A leucine on one helix of the target, a cyclase from Alteribacter, lies at the heart of a largely hydrophobic site, flanked by aromatic loops and a few charged side chains.

Target sequence: MFKGKFCFETTIDKPLNEVWAFFSKNTNLAEITGFPKVKVTGDQEVSKGARVNLELNFVVLTLTWKARIIDEKEGAFFTDVAEKAPFPFRIWTHTHRFVSEGSKTKMVDEVEFSSWIPAPIIKLMLYGMFFDRKKQIKKHEPL

The starting design is an 82-residue minibinder with three helices: MPKSLQDFIEKQMEIVFELAAEFDEDGENEETFAVNLAKGFLELIEEYEDFFEFNFSSSSGDSDDGFDAEDLEFLKEIAKSQ

Predicted structure:
């Protein structure tokens, strides 16, 4: 069982309140994801105790799990955990953090995980997915 | 052979999927699974070397995000552990 931490930063050319309003709705998080294809059901808003069902389609396989919002501070961050993480994960904790930088917003994704798969492999996969999301955010600029 | 971010991710998932079919939590093949994954991913990284330099180095002068040289060395250590 391997443990890892992953961090990815995305600068968005929008003020904090607009970025927060967009990313604090679970359907918007799914929509901005280019690959894998993400389907989201469950609670629409990110509030403590909210539950979200995720389906990630990688073509060769589909991962599904349930996420729960365990902590949040409006305009600053929210943290979700996998309640019953599917293979290859045992632990999955994702903090979405937002920091105002003048007229722009720095979004920071912090992931802590435990996996049957070596941590560098998980980090490479996460890097690819978050980099793709960064590109999709640029296309989706008119929030 | 076209090289893209999506193609790279798809090939990563193919390696995982193929090896996961042989993974048995009760069969105590955890170390063999990790070793074979590390070997497969090292081959993939080498195949996509040009893609790595272009896409990951261009992601910033801020190379602390995501996958770094320490991660690559760790994969090499796992692949050798047999």
């Amino acid at each position: 069982m391997f443990k890892g931490k992953f961090c990815f930063e995305t600068t968005i050319d929008k003020p904090l309140n607009e970025v927060w309003a967009f990313f604090s709705k679970n359907t918007n998080l799914a929509e901005i994801t280019g690959f894998p294809k993400v389907k989201v059901t469950g609670d629409q808003e990110v509030s403590k105790g909210a539950r979200v069902n995720l389906e990630l389609n990688f073509v060769v396989l589909t991962l599904t799990w349930k996420a729960r919002i365990i902590d949040e501070k409006e305009g600053a961050f929210f943290t979700d955990v996998a309640e019953k993480a599917p293979f290859p994960f045992r632990i999955w904790t994702h903090t979405h953090r937002f920091v105002s930088e003048g007229s722009k917003t720095k979004m920071v994704d912090e992931v802590e995980f435990s996996s049957w798969i070596p941590a560098p492999i998980i980090k490479l996969m996460l890097y690819g997915m978050f980099f793709d999301r960064k590109k999709q955010i640029k296309k989706h600029e008119p929030l | 052979m076209p090289k893209s971010l999506q193609d790279f991710i798809e090939k990563q998932m193919e390696i995982v999927f193929e090896l996961a079919a042989e993974f048995d939590e009760d069969g105590e093949n955890e170390e063999t699974f990790a070793v074979n994954l590390a070997k497969g991913f090292l081959e993939l990284i080498e195949e996509y070397e040009d893609f790595f330099e272009f896409n990951f180095s261009s992601s910033s002068g801020d190379s602390d995000d995501g996958f770094d040289a320490e991660d690559l060395e760790f994969l090499k250590e796992i692949a050798k552990s047999q």

All structures and binding changes here come from computation, and none has been measured in the lab. At the start, binder helices 1 and 2 meet over that leucine, the target's L124, while helix 3 rests by its P120. Each step mutates the best design so far, called the incumbent, and mutations carry forward only when their variant replaces it.

E10Q/D65Q predicted binding outlook: likely positive, making this the new incumbent. In the binder's long loop, D65 sits near the target's E9, acid against acid, whereas neutral Q65 hydrogen bonds to that residue's backbone. On helix 1, position 10 touches target F35 either way. Relief of charge repulsion is the plausible explanation, though the mutations are not tested separately.

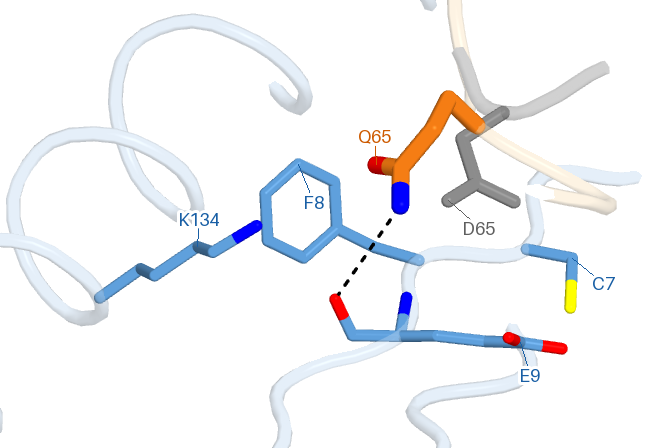
D65Q beside target C7, F8, E9 and K134, with the old side chain gray, the new one orange and target residues blue. In every panel, a dashed line is a polar contact in that particular model; only those that persist from model to model count as bonds in the text.

Our model estimates that Q12N/N55L greatly diminishes binding. On helix 1, Q12 lies against the target's L124 and M125 and hydrogen bonds to the M125 backbone. Asparagine, one carbon shorter, loses the bond and hardly reaches the surface. In the loop, L55 keeps target Y127 but loses F131, so either mutation could be responsible.

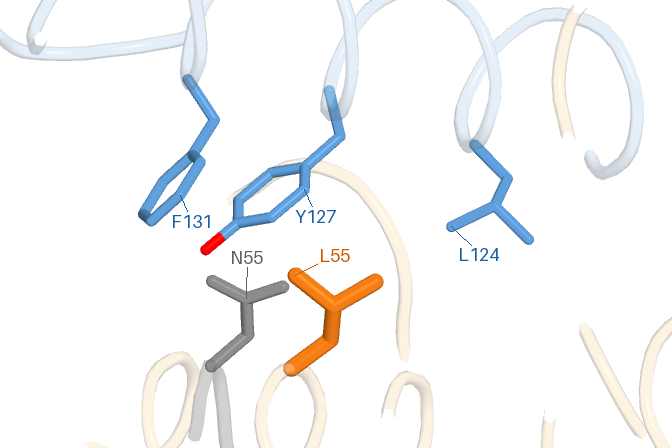
N55L with target L124, Y127 and F131.

The F17V/Q65S variant's predicted affinity probably stays level with the incumbent. On helix 1, F17 spans the target's L61, L63 and F87, while valine reaches only L61. S65 gives up the hydrogen bond to target E9. Since serine is also uncharged, avoiding an acid here may matter more than making that bond.

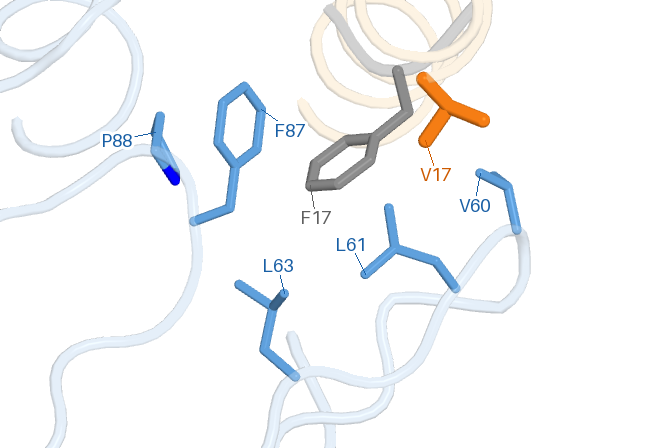
F17V with target L61, L63 and F87.

For Q6F/F8L, the computed binding outlook is strongly negative. Both sit on helix 1. Position 6 still touches target F35, but L8 loses the hold that phenylalanine has on target L124, and the binder's Q12 loses its hydrogen bond. The smaller side chain at position 8 may leave the helix poorly seated, although F6 could contribute.

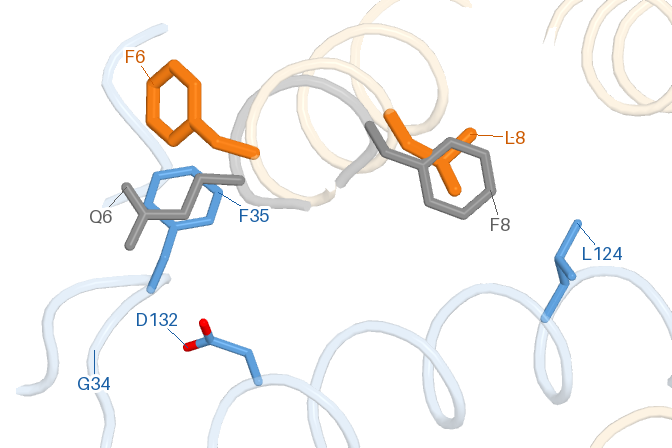
Q6F/F8L with target G34, F35, L124 and D132.

Our model estimates that F17Y/F33Y leaves binding about the same. Both tyrosines preserve the ring contacts, with Y33 on helix 2 still against the target's F87 and I117. Y17 adds a hydrogen bond to the backbone of F87, but the binder's Q12 loses its own, perhaps an even trade.

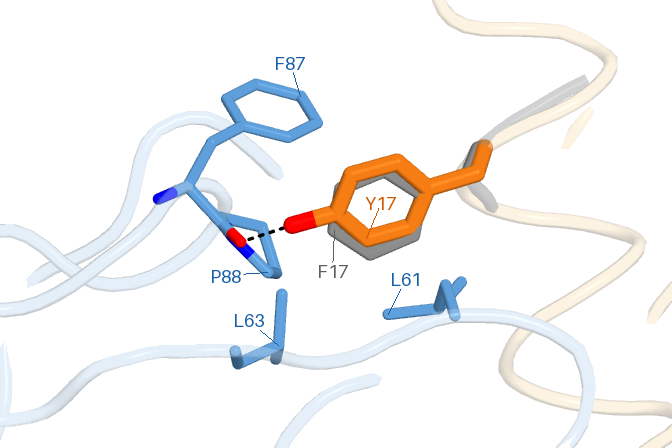
F17Y with target L61, L63, F87 and P88.

The M13L/I78W variant's modelled affinity probably sinks far below the incumbent. From helix 1, flexible M13 reaches the target's F58, L61, L63 and M125, of which shorter, branched leucine retains only F58. On helix 3, bulky W78 trades target P118 for F2. Poorer filling of the hydrophobic patch is a likely cause, but the tryptophan may share the blame.

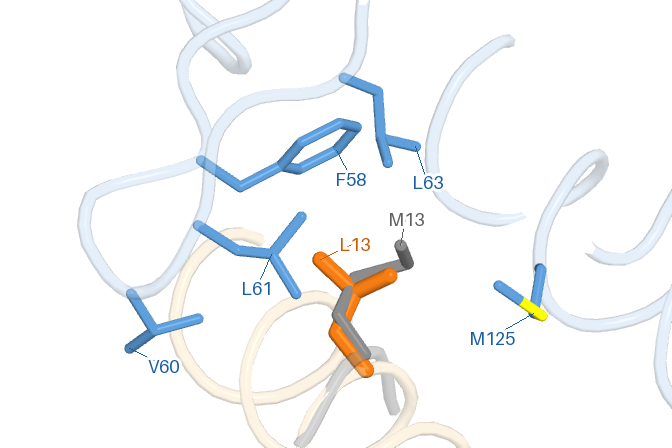
M13L with target F58, L61, L63 and M125.

Q6M/E14D predicted binding outlook: likely negative. M6 keeps target F35 and adds D132, but shortening the acid at position 14 of helix 1 removes its contact with target V60. The binder's I9 also loses target F58 and M129. The added contacts apparently fail to repay these losses along the helix.

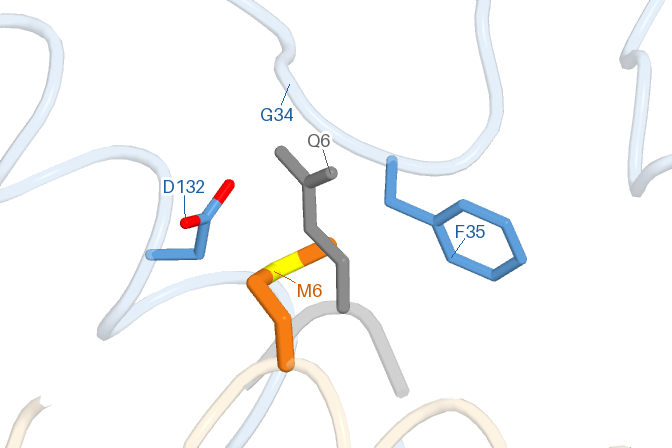
Q6M with target G34, F35 and D132.

By our model's estimate, Q6K/D64S does not appreciably change binding. Lysine, long and polar-tipped like glutamine, still lies against target F35. The binder's loop residue D64 only grazes target C7, so there is presumably little to lose when serine lets go.

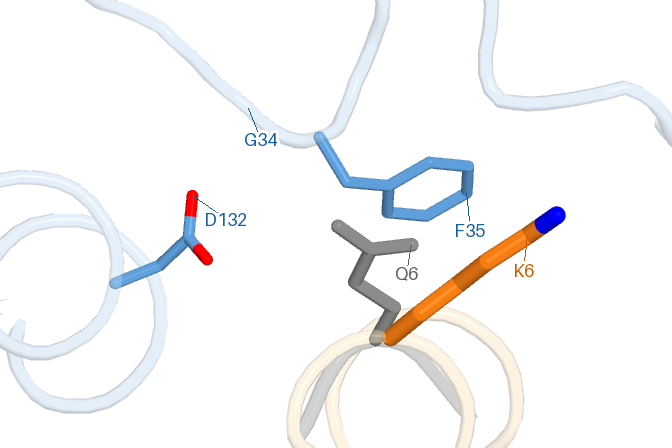
Q6K with target G34, F35 and D132.

The L37I/F41H variant's affinity is expected to stay level with the incumbent. On helix 2, I37 keeps the target's I117 and I121 and adds P118. The smaller, more polar H41 holds target I121 but loses L124 and M125. Gains may offset losses here, including new contacts from the binder's M1 to target F35 and D132.

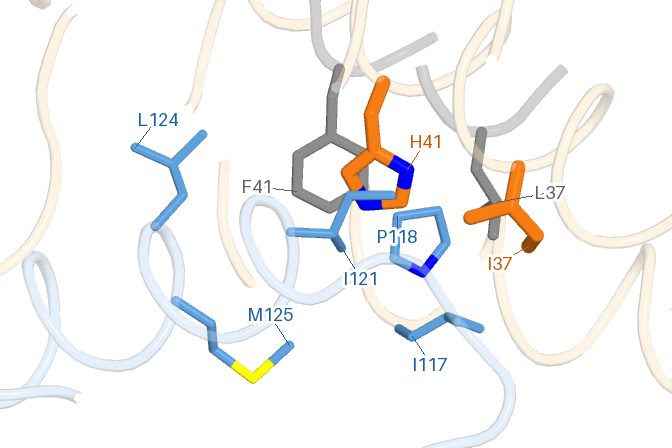
L37I/F41H with target I117, P118, I121, L124 and M125.

For Q10L/F67Y, the modelled binding outlook is likely negative. L10 still touches target F35, and Y67 in the loop keeps target P120, K123 and L124, so the local contacts do not explain the drop. Elsewhere, the binder's M13, E14 and V16 lose contacts, which may reflect a shift of helix 1.

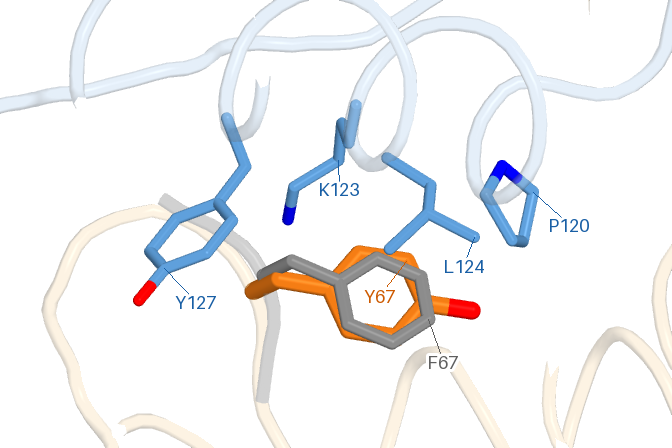
F67Y with target P120, K123, L124 and Y127.

Our model estimates that L5I/F74L boosts binding, and both mutations join the incumbent. Near the start of helix 1, isoleucine keeps the target's F131 and D132 and also reaches K135. On helix 3, leucine covers target P120 as phenylalanine does, suggesting that a ring is unnecessary there. A better fit at either position could account for the gain.

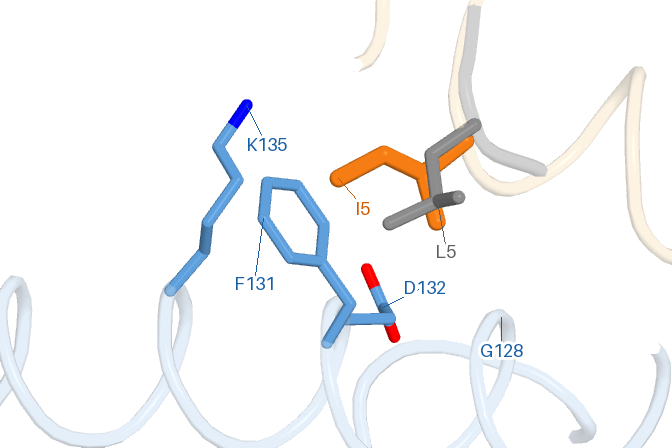
L5I with target G128, F131, D132 and K135.

The F8V/F17P variant's predicted affinity probably falls far below the incumbent. V8 loses target L124, and P17 keeps only target L61. Valine at position 17 gives up the same contacts without evident cost, so any harm from proline more likely comes from disturbing the helix backbone. Shrinking the binder's F8 again accompanies a large drop, which suggests that this ring matters.

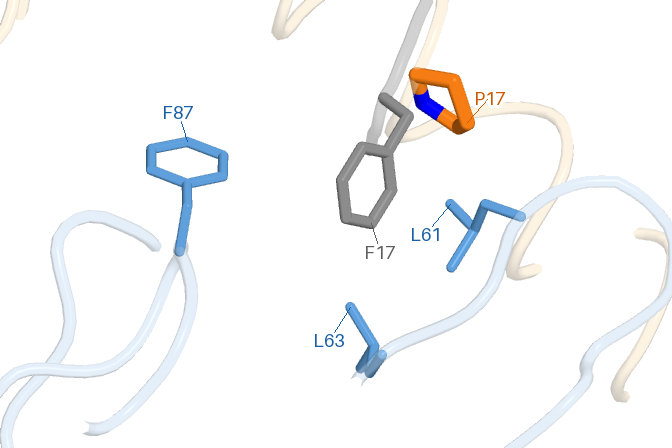
F17P with target L61, L63 and F87.

Q6M/F54Y computed binding outlook: likely negative. M6 stays on target F35. In the loop, F54 rests against the target's L124 and Y127, while tyrosine makes no lasting contact, perhaps because its hydroxyl is awkward to bury. Q6M has now appeared in two losing pairs, however, so it remains a suspect.

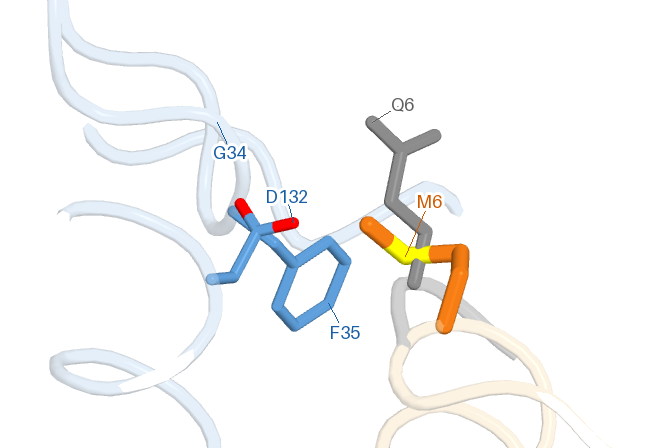
Q6M beside target G34, F35 and D132.

Our model estimates that P2L/A34Y makes little difference to binding. Position 2, at the binder's tip, has no stable contact with either side chain. On helix 2, Y34 keeps target P118 and extends to target F2, but that extra reach brings no clear benefit in this pairing.

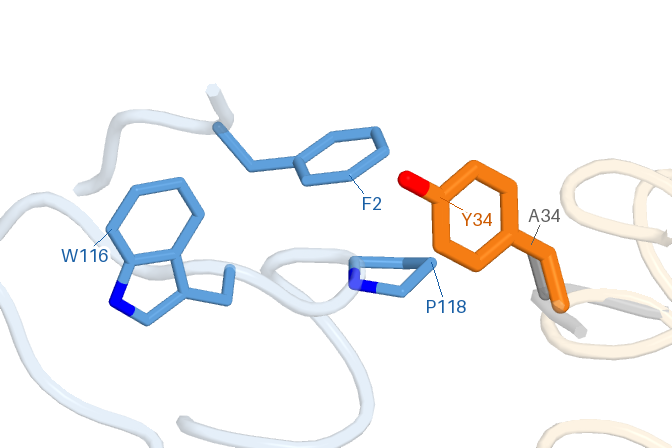
A34Y with target F2, W116 and P118.

The F52H/L74T variant's computed affinity probably matches the incumbent's. At the end of helix 2, H52 loses target F131, while the nearby backbone of binder N55 gains a hydrogen bond to target Y127, possibly compensating. T74 still touches target P120, another sign that position 74 accepts smaller side chains.

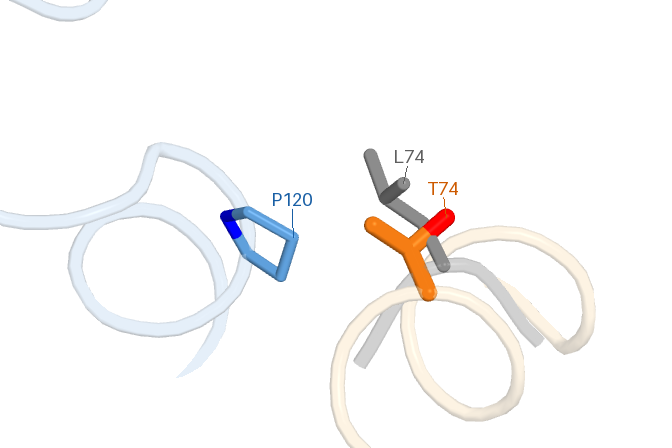
L74T with target P120.

I5E/E14I predicted binding outlook: likely neutral. E5 keeps its target neighbours and forms a salt bridge with K135, but it also brings negative charge close to D132, so attraction and repulsion may cancel. I14 settles more fully against target V60 with no evident net reward.

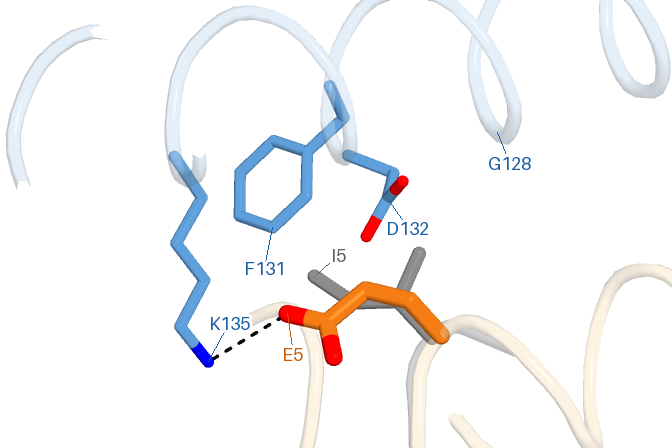
I5E with target G128, F131, D132 and K135.

Our model estimates that A34Y/F52M strengthens binding, and the variant becomes the incumbent. Y34 again adds target F2. M52 keeps target F131, gains Y127 and hydrogen bonds to it through its own backbone. Next door, binder E53 gains a backbone hydrogen bond to target Y127, contact with F131 and a salt bridge with K135. Because A34Y is neutral alongside P2L, flexible methionine letting the loop settle is the likelier cause, though both mutations may be needed.

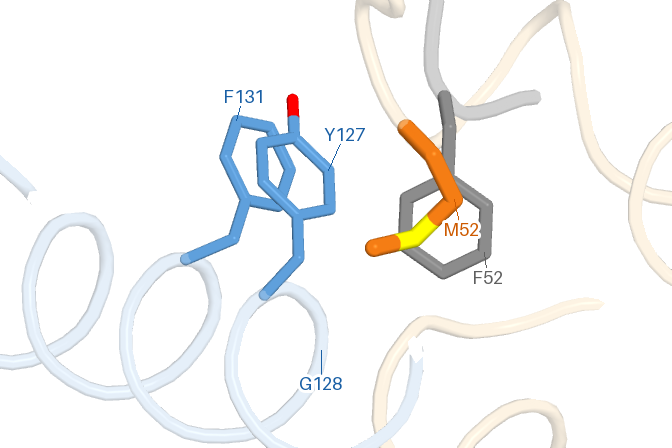
F52M with target Y127, G128 and F131.

The I45E/F51L variant's affinity is predicted to remain near the incumbent's. Both positions lie on helix 2. Glutamate loosens position 45's contact with target L124, and position 51 only brushes target F131 either way. Tolerance of a charge suggests that position 45 is at the rim of the interface.

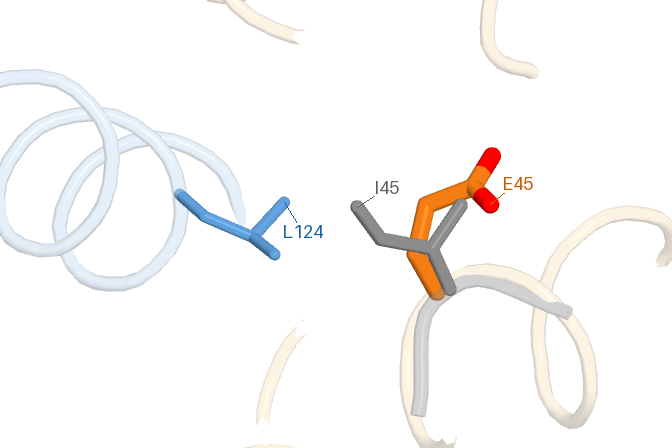
I45E with target L124.

For E14P/F51M, the predicted binding outlook is likely negative. P14 loses target V60, and the binder's Q10, Q12 and M13 each lose an interaction, while M51 remains marginal. Proline lacks the backbone hydrogen that a helix relies on, so distortion of helix 1 is a reasonable inference.

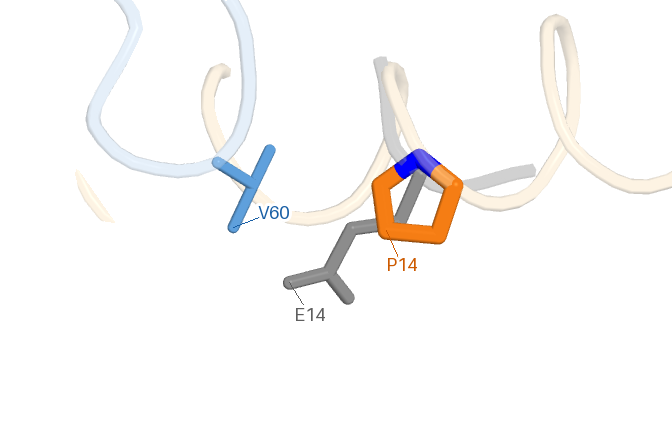
E14P with target V60.

The best design overall carries L5I/E10Q/A34Y/F52M/D65Q/F74L. It is predicted to bind far better than the start, and its interface is modelled with confidence.

Final sequence: MPKSIQDFIQKQMEIVFELAAEFDEDGENEETFYVNLAKGFLELIEEYEDFMEFNFSSSSGDSDQGFDAEDLELLKEIAKSQ

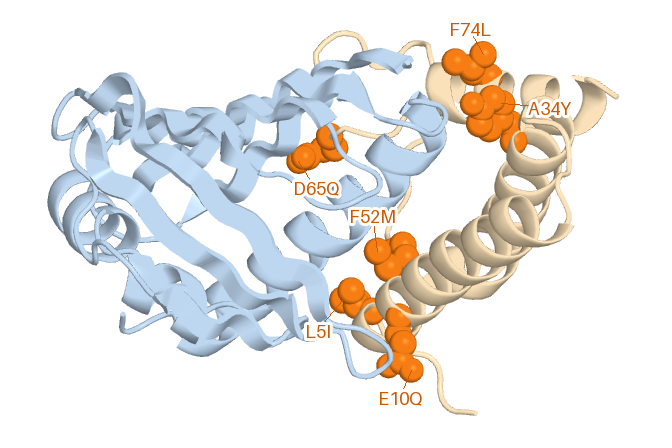
The final complex, with the target pale blue, the binder pale orange and side chains that differ from the start as orange spheres.

The predictions favor an unbroken helix 1 with side chains long enough to reach the target's hydrophobic surface: an aromatic F8 on target L124, Q12 reaching the adjacent backbone, and flexible M13 against target F58 and L61. Shortening these, or putting proline in the helix, accompanies predicted losses, as do hydrophobic replacements for Q6 and Q10. Because mutations come in pairs, each of these assignments is an inference.

Around that core, the favored design covers the target's I117 to I121 stretch with hydrophobic residues from helices 2 and 3, and sets F54 and F67 against target L124 and Y127, where variants with tyrosine fare worse. It also has methionine at position 52, with E53 paired to target K135, and an uncharged residue at position 65, avoiding an acid beside target E9. Binder positions 17, 45 and 74 appear more forgiving, accepting valine or tyrosine, glutamate, and threonine respectively with little change in predicted binding.